A tryptophan sits in a loop, surrounded by arginines and lysines. It is the most distinctive residue of the site we will look at on our target, translation initiation factor 1A from a Candidatus Pacearchaeota archaeon.

The target had this sequence: MKKPVKKKQYGHHRGERPREGDGPVRVKKPREGEFVGLIVQRYGGNRMEVQCNDGKVRNGRVPGRYRRKLWLRPGDFVIVVPWEDNDEKADVVFKYQKNQKNALKKAGLVNDEMVSGF

The starting design was a minibinder of 66 residues: QLPPSKYPVTRRDVRRVKRIFREMGIPESDDNVQDFIEWLYDEKGAGPANYSADQIREIIRAYDEQ

Predicted structure:
């Protein structure tokens, strides 16, 4: 016996779309267990110092699947994923654009030291 | 269409770097190519038109050692 398929559309209420020039600031947010970080310096050997928004400094690296897909320098904001067995190390998995610094601050994803300290 | 940039990135620059990326086996999406070009301006002070293809390849290889 077949039941009729009833599709529900997400957003059953009429939401307002963001207006041009006045839309909400949008930045990719870290998932649970991920952090926003600021690259402080690069050490060589695909390693870097990352000041994270949880207050920790981690030794970052770019995992092999992102090799030559992320072009990093000091002052870049990134998303990092700490290693399960060593919270002092993390993988860098995303880089924000330079013009997203204020949006990150407005979203509460960076602290004042990360915004002002470089 | 080219993504917005604070640097004078041209379609010619993008096409040229895409060819270099392709020859090197690097993903040559518009986003990746433009990210590299902007990085080049930030780190070296000049865009890809100021470098030969061999120089760009050397810069990419040296990046892997950082």
């Amino acid at each position: 016996m077949k039941k009729p398929v009833k599709k529900k559309q997400y957003g059953h209420h009429r939401g307002e779309r963001p207006r041009e020039g006045d839309g909400p600031v949008r930045v990719k947010k870290p998932r649970e267990g991920e952090f926003v970080g600021l690259i402080v310096q690069r050490y060589g050997g695909n390693r870097m110092e990352v000041q994270c928004n949880d207050g920790k400094v981690r030794n970052g690296r770019v995992p092999g699947r992102y090799r030559r897909k992320l072009w990093l320098r000091p002052g870049d904001f990134v998303i990092v994923v700490p290693w399960e067995d060593n919270d002092e190390k993390a993988d860098v998995v995303f880089k924000y654009q330079k013009n997203q610094k204020n949006a990150l601050k407005k979203a509460g994803l960076v602290n004042d030291e990360m915004v002002s300290g470089f | 269409q080219l993504p917005p940039s604070k640097y004078p990135v041209t379609r010619r620059d993008v096409r040229r770097v895409k060819r270099i990326f392709r020859e090197m086996g690097i993903p040559e999406s518009d986003d990746n190519v433009q990210d590299f070009i902007e990085w080049l301006y930030d780190e070296k002070g000049a865009g890809p038109a100021n470098y030969s293809a061999d120089q760009i390849r050397e810069i990419i290889r040296a990046y892997d050692e950082q």

Every structure and binding effect here came from a prediction, so treat them as plausible guesses rather than measurements.

At the start, binder F21, D35, F36, W39, I60 and Y63 gathered around that tryptophan, target W71. Nearby, binder D35, D42 and D64 formed salt bridges with the target's basic side chains. Each step made substitutions in the best design so far and was judged against it.

The first step was I26L, and computed binding went down. Binder I26, in a loop, had rested against target R68, while the leucine variant could not be placed reliably. The two side chains differ only in branching, so shape may have mattered here.

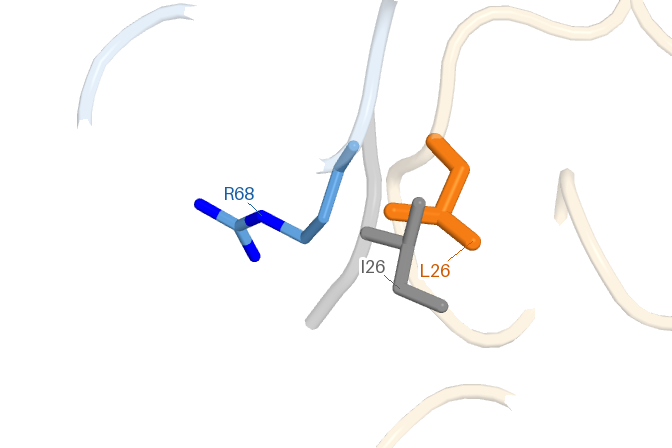
I26L beside target R68, with the old side chain gray, the new one orange and the target's residues blue. Dashes in these pictures mark polar contacts in a single prediction; the discussion ignores those that don't recur across predictions.

Next came P27W with N32M, which the calculation strongly disfavored. Binder P27 had touched target K69, and binder N32 had hydrogen-bonded to target W71 and the backbone of R68. No dependable complex emerged to show which substitution did the damage.

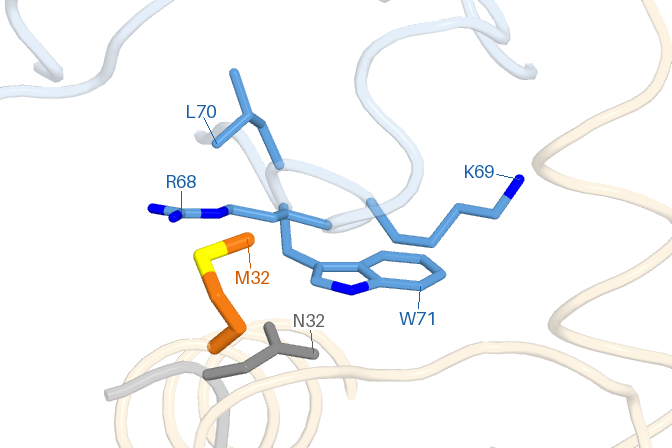
N32M with target R68, K69, L70 and W71.

E38R, in the second helix, outperformed the starting design in silico and was kept. The glutamate had made no lasting contact, whereas the arginine lay against target R73 despite their like charges. The binder shifted, and its E43 gained a salt bridge with target R42, while its Y63 and D64 made new contacts with target R67. Other contacts went, including binder F21 against target W71. The benefit may have come from this rearrangement as a whole.

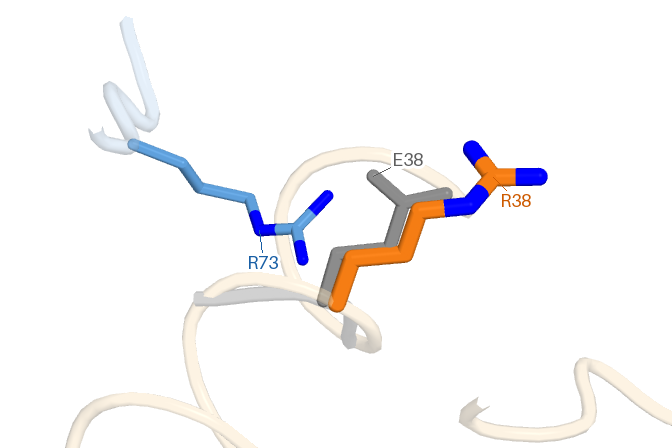
E38R beside target R73, with the old binder laid onto the new pose.

With D42E and Y63N together, computed binding fell. Binder E42 preserved the salt bridge to target R73. In the third helix, the smaller N63 still met target W71 but gave up the tyrosine's contacts with target G45 and R67, and binder I60 came away from the tryptophan. Thinner packing was a possible cause.

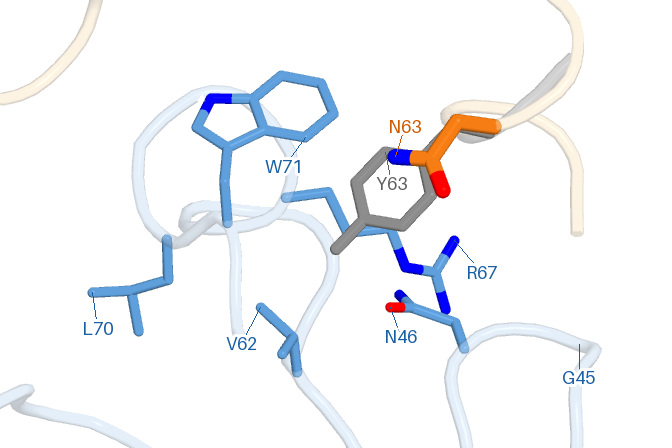
Y63N among target G45, N46, V62, R67, L70 and W71.

The pair F36Y and I60E was expected to hurt badly. Both original side chains had pressed against target W71, and the variant had no trustworthy placement. Adding a hydroxyl and a charge probably spoiled a greasy surface suited to the tryptophan's ring.

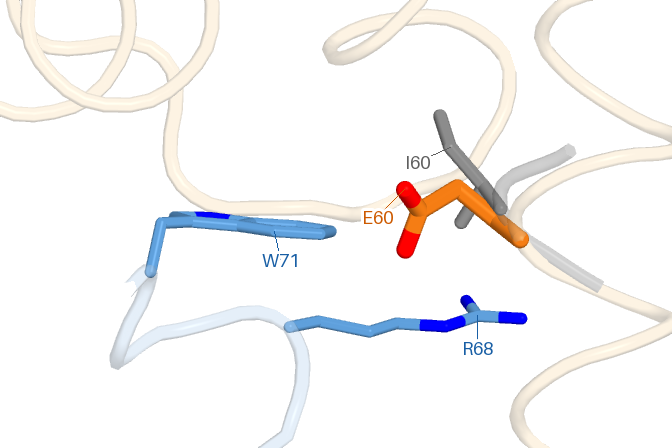
I60E with target R68 and W71, the variant overlaid on the earlier pose.

The following step combined D35I, R38A and D64N, and it underperformed severely in silico. Binder D35 and D64 had formed salt bridges with target K95 and R68 respectively, and binder R38 had leaned on target R73. The new complex was uncertain, but losing acids against so basic a site was a plausible cost.

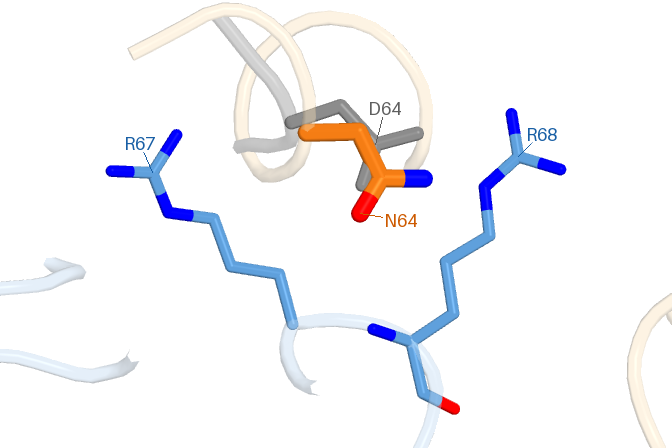
D64N with target R67 and R68, the variant overlaid on the earlier pose.

At the binder's last residue, Q66D was disfavored by the calculation. Glutamine had sat against target G45 and hydrogen-bonded to its backbone, while aspartate only grazed the target from G44 to R47. Being shorter and unable to donate a hydrogen bond, it may have suited that loop less well.

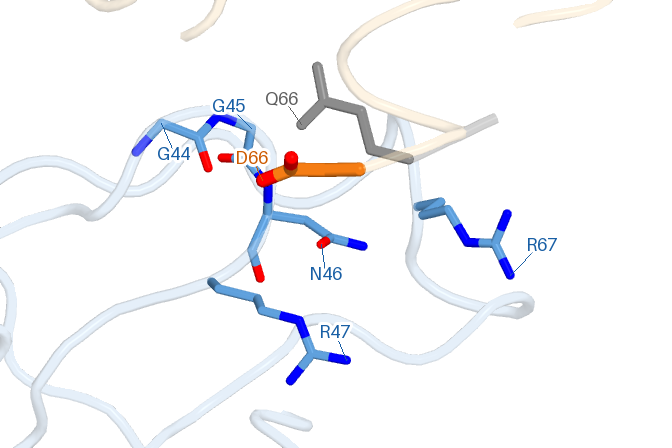
Q66D near target G44, G45, N46, R47 and R67.

With E43L, computed binding went up, and the leucine was carried forward alongside R38. The salt bridge from this position to target R42 gave way to a faint touch, and binder D42 lost its bridge to target R73. In exchange, binder P4 and W39 settled against target R73, and binder F21 returned to target W71. Better packing elsewhere apparently outweighed the lost charge pairs.

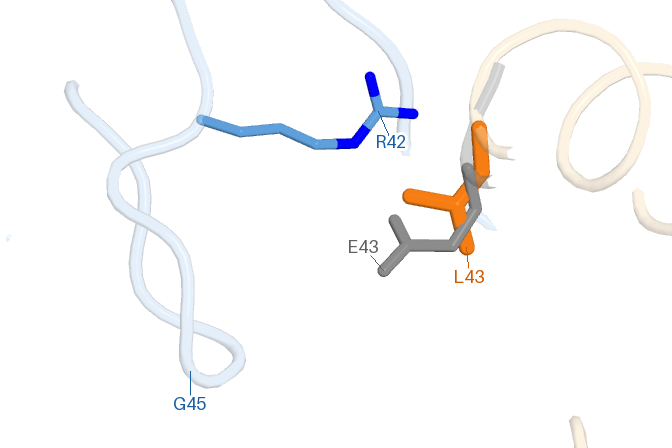
E43L beside target R42 and G45.

Then came L43K with Q66R, and computed binding dropped sharply. Binder L43 had skimmed target R42 and binder Q66 had rested on target G45, but the variant found no convincing fit. Extra positive charge may have been unwelcome on this already positive surface.

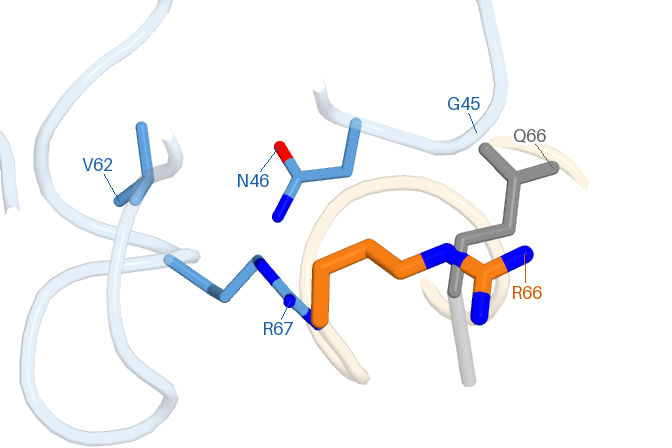
Q66R with target G45, N46, V62 and R67, the variant overlaid on the earlier pose.

F36Q, D42E and I60A together were heavily disfavored by the calculation, leaving the binder's position unresolved. Binder D42 had by now paired with target R42, while binder F36 and I60 had both touched target W71. Stripping hydrophobic surface from around the tryptophan was a likely cause, though this step did not isolate it.

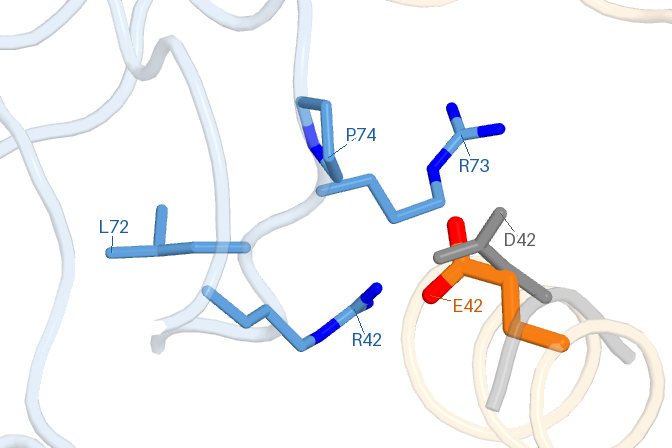
D42E with target R42, L72, R73 and P74, the variant overlaid on the earlier pose.

Near the binder's amino terminus, P4Y was expected to hurt a great deal. The proline had lain against target R73, and the tyrosine variant gave no reliable arrangement. Perhaps this loop needed proline's compactness or rigidity.

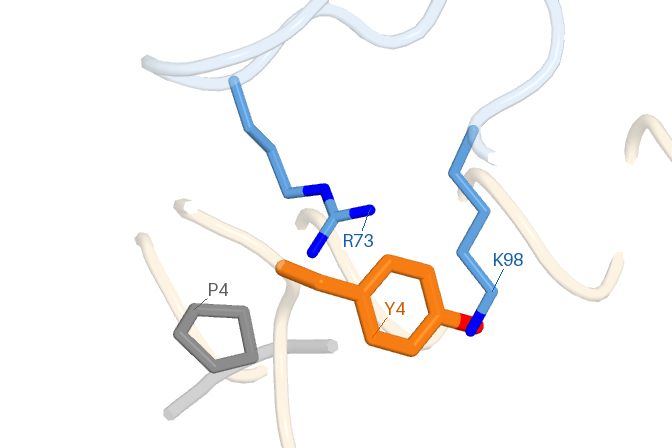
P4Y with target R73 and K98, the variant overlaid on the earlier pose.

A step combining P4R, L43M and E65Q underperformed by a wide margin in silico, with no clear docking. Binder L43 and E65 had only brushed target R42 and R67 respectively. Losing the proline against target R73 would fit the previous result, although the other substitutions could have contributed.

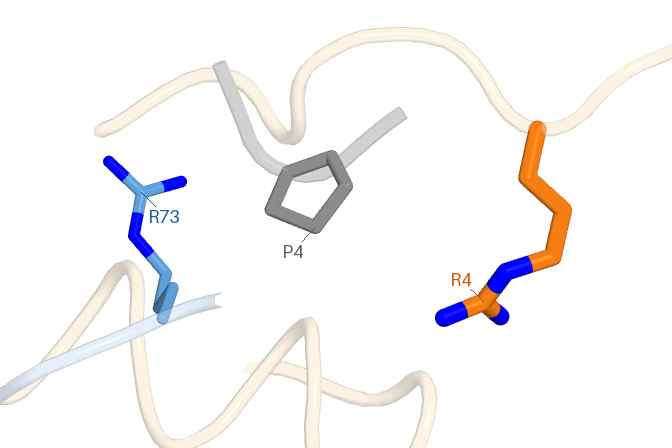
P4R with target R73, the variant overlaid on the earlier pose.

I26M, D42E and D64E sent computed binding far down. Binder M26 reached target W71 as well as R68, and binder E64 retained the aspartate's contacts, but binder E42 lacked the bridge to target R42. Binder P4 and P27 also let go of the target, and binder Y63 traded its hydrogen bond to the backbone of target L70 for one to target N46. Even conservative substitutions seemed able to disturb the wider fit.

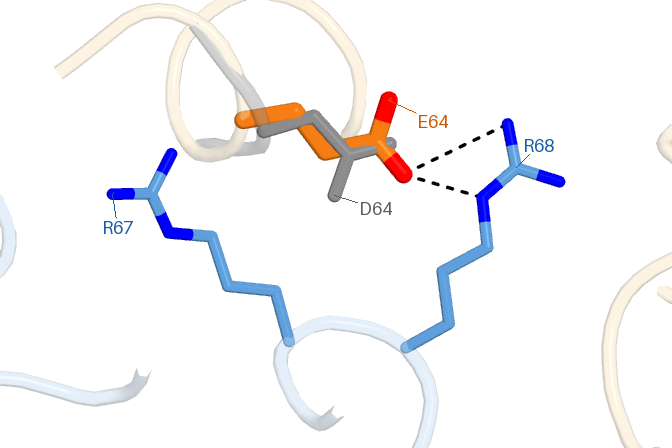
D64E beside target R67 and R68.

Q66K, on its own, was strongly disfavored by the calculation. Lysine touched target G45 as glutamine had. However, binder Y63 moved its contact from target R67 to N46, binder D64 lost its backbone hydrogen bond to target R67, and binder P4 left target R73. The added charge may have unsettled the end of the third helix.

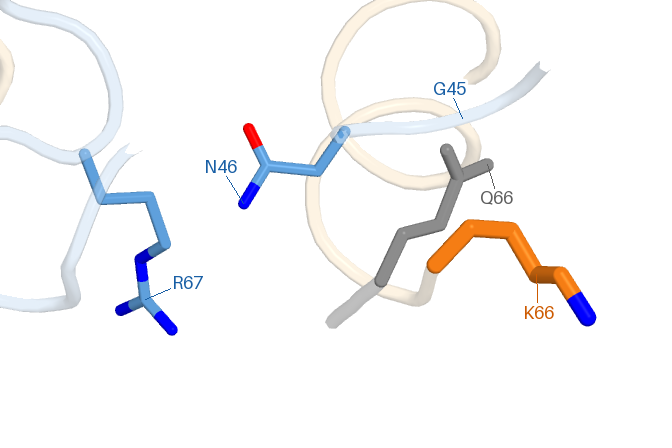
Q66K with target G45, N46 and R67.

K6Q with Y63N was expected to help, and both entered the best design so far. Binder position 6 had no stable contact before or after. The asparagine only brushed target N46, R67 and W71, giving up the tyrosine's firmer contacts, while binder L43 closed onto target R42. These contacts did not readily explain the gain. Recall that Y63N had underperformed alongside D42E, before L43 was present, so its company probably mattered.

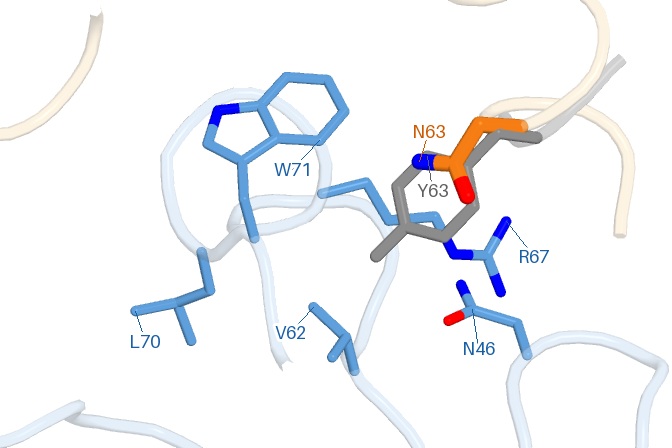
Y63N with target N46, V62, R67, L70 and W71.

After I60V, D64H and E65T, computed binding fell steeply. Binder V60 still met target W71 and binder H64 lay against target R67, but both positions lost target R68, salt bridge included. Binder T65 gained a backbone hydrogen bond to target N46, while binder Q66 left target G45. Releasing target R68 may have been the main cost.

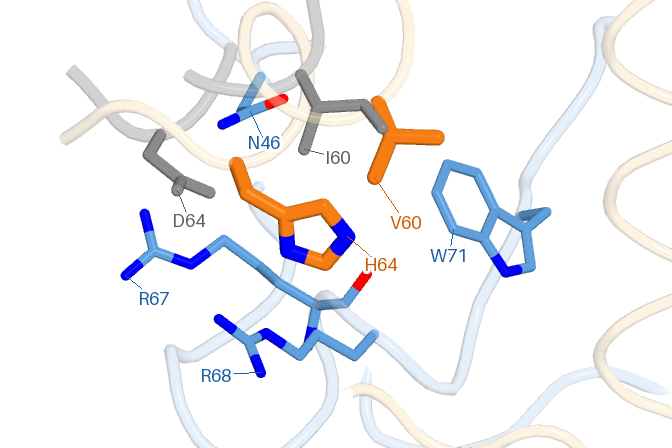
D64H and I60V with target N46, R67, R68 and W71.

D31S, in the second helix, greatly underperformed in silico and could not be docked with any certainty. The aspartate had scarcely reached target Q97, so direct contacts explained little. Its negative charge, or a role in stabilizing the helix, might have mattered.

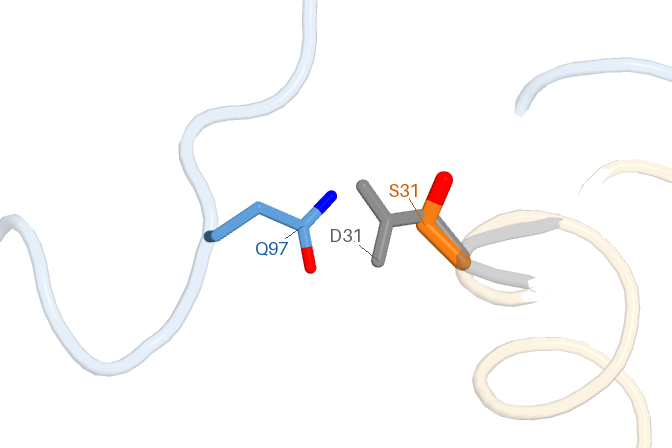
D31S with target Q97, the variant overlaid on the earlier pose.

The combination of R38M, I60G and N63V was expected to hurt severely, and it yielded no credible complex. Binder R38 had touched target R73, binder I60 had spanned target R68 and W71, and binder N63 had made only glancing contacts. Glycine removes a side chain and tends to weaken helices, which made it one suspect.

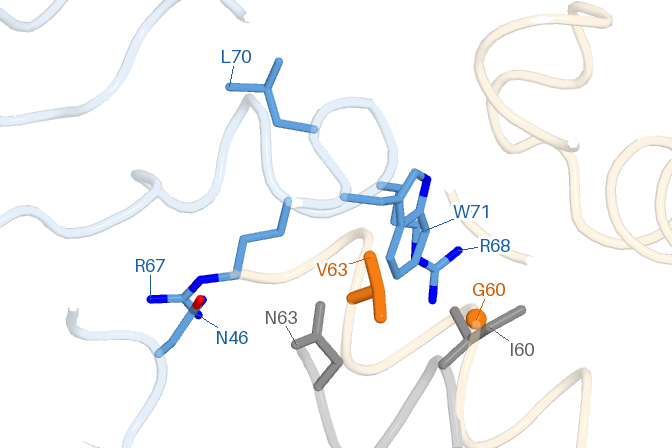
N63V and I60G with target N46, R67, R68, L70 and W71, the variant overlaid on the earlier pose.

E28M, N32E and E65Q were favored by the calculation and retained. Binder M28 lay against target K69, where the glutamate had held no steady contact. Binder E32 exchanged the asparagine's hydrogen bonds for a salt bridge with that same lysine, and binder P27 now met it through a backbone hydrogen bond. Binder Q65 made no lasting contact, while binder N63 engaged target R67 and W71, and binder D35 left the tryptophan. Closing in on target K69 plausibly helped, though no single substitution could be credited.

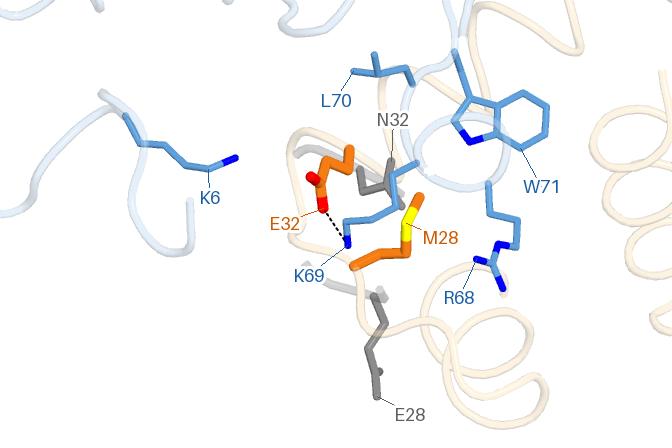
N32E and E28M with target K6, R68, K69, L70 and W71.

That design was the best overall. It carried K6Q, E28M, N32E, E38R, E43L, Y63N and E65Q, had a confidently predicted interface, and far outperformed the start in silico.

Its sequence was: QLPPSQYPVTRRDVRRVKRIFREMGIPMSDDEVQDFIRWLYDLKGAGPANYSADQIREIIRANDQQ

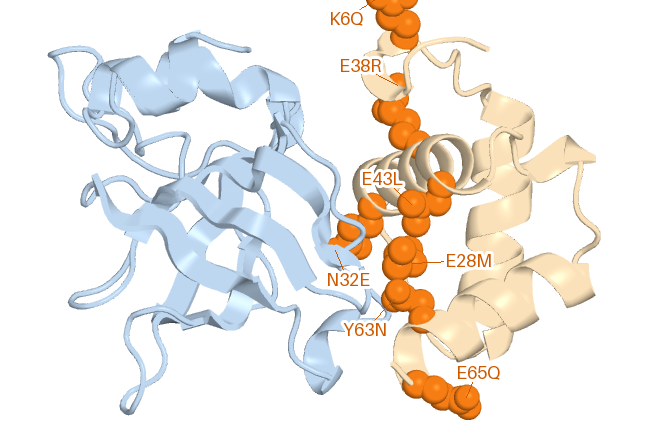
The whole final complex, with the target pale blue, the binder pale orange and side chains that differ from the start as orange spheres.

So what did this target want? Above all, the predictions favored a hydrophobic cradle for target W71, built from binder F21, F36, W39 and I60, with N63 alongside. Around it they favored acids facing basic residues, with binder E32, D35 and D42 paired to target K69, K95 and R42 respectively. They also favored packing against those long basic side chains, with binder I26 on target R68, binder M28 on target K69 and binder L43 on target R42. Charge matching alone was an incomplete guide, since leucine beat a salt-bridging glutamate at binder position 43, and arginine beat glutamate at position 38, beside target R73.

As for what to avoid, the predictions disfavored the single substitutions tried at binder P4, I26 and D31, and a charge of either sign in place of binder Q66. They also disfavored every combination that replaced binder F36, D42, I60 or D64, although none of those positions was tested alone. The designs they favored kept that core and those acids intact, and adjusted the residues around them.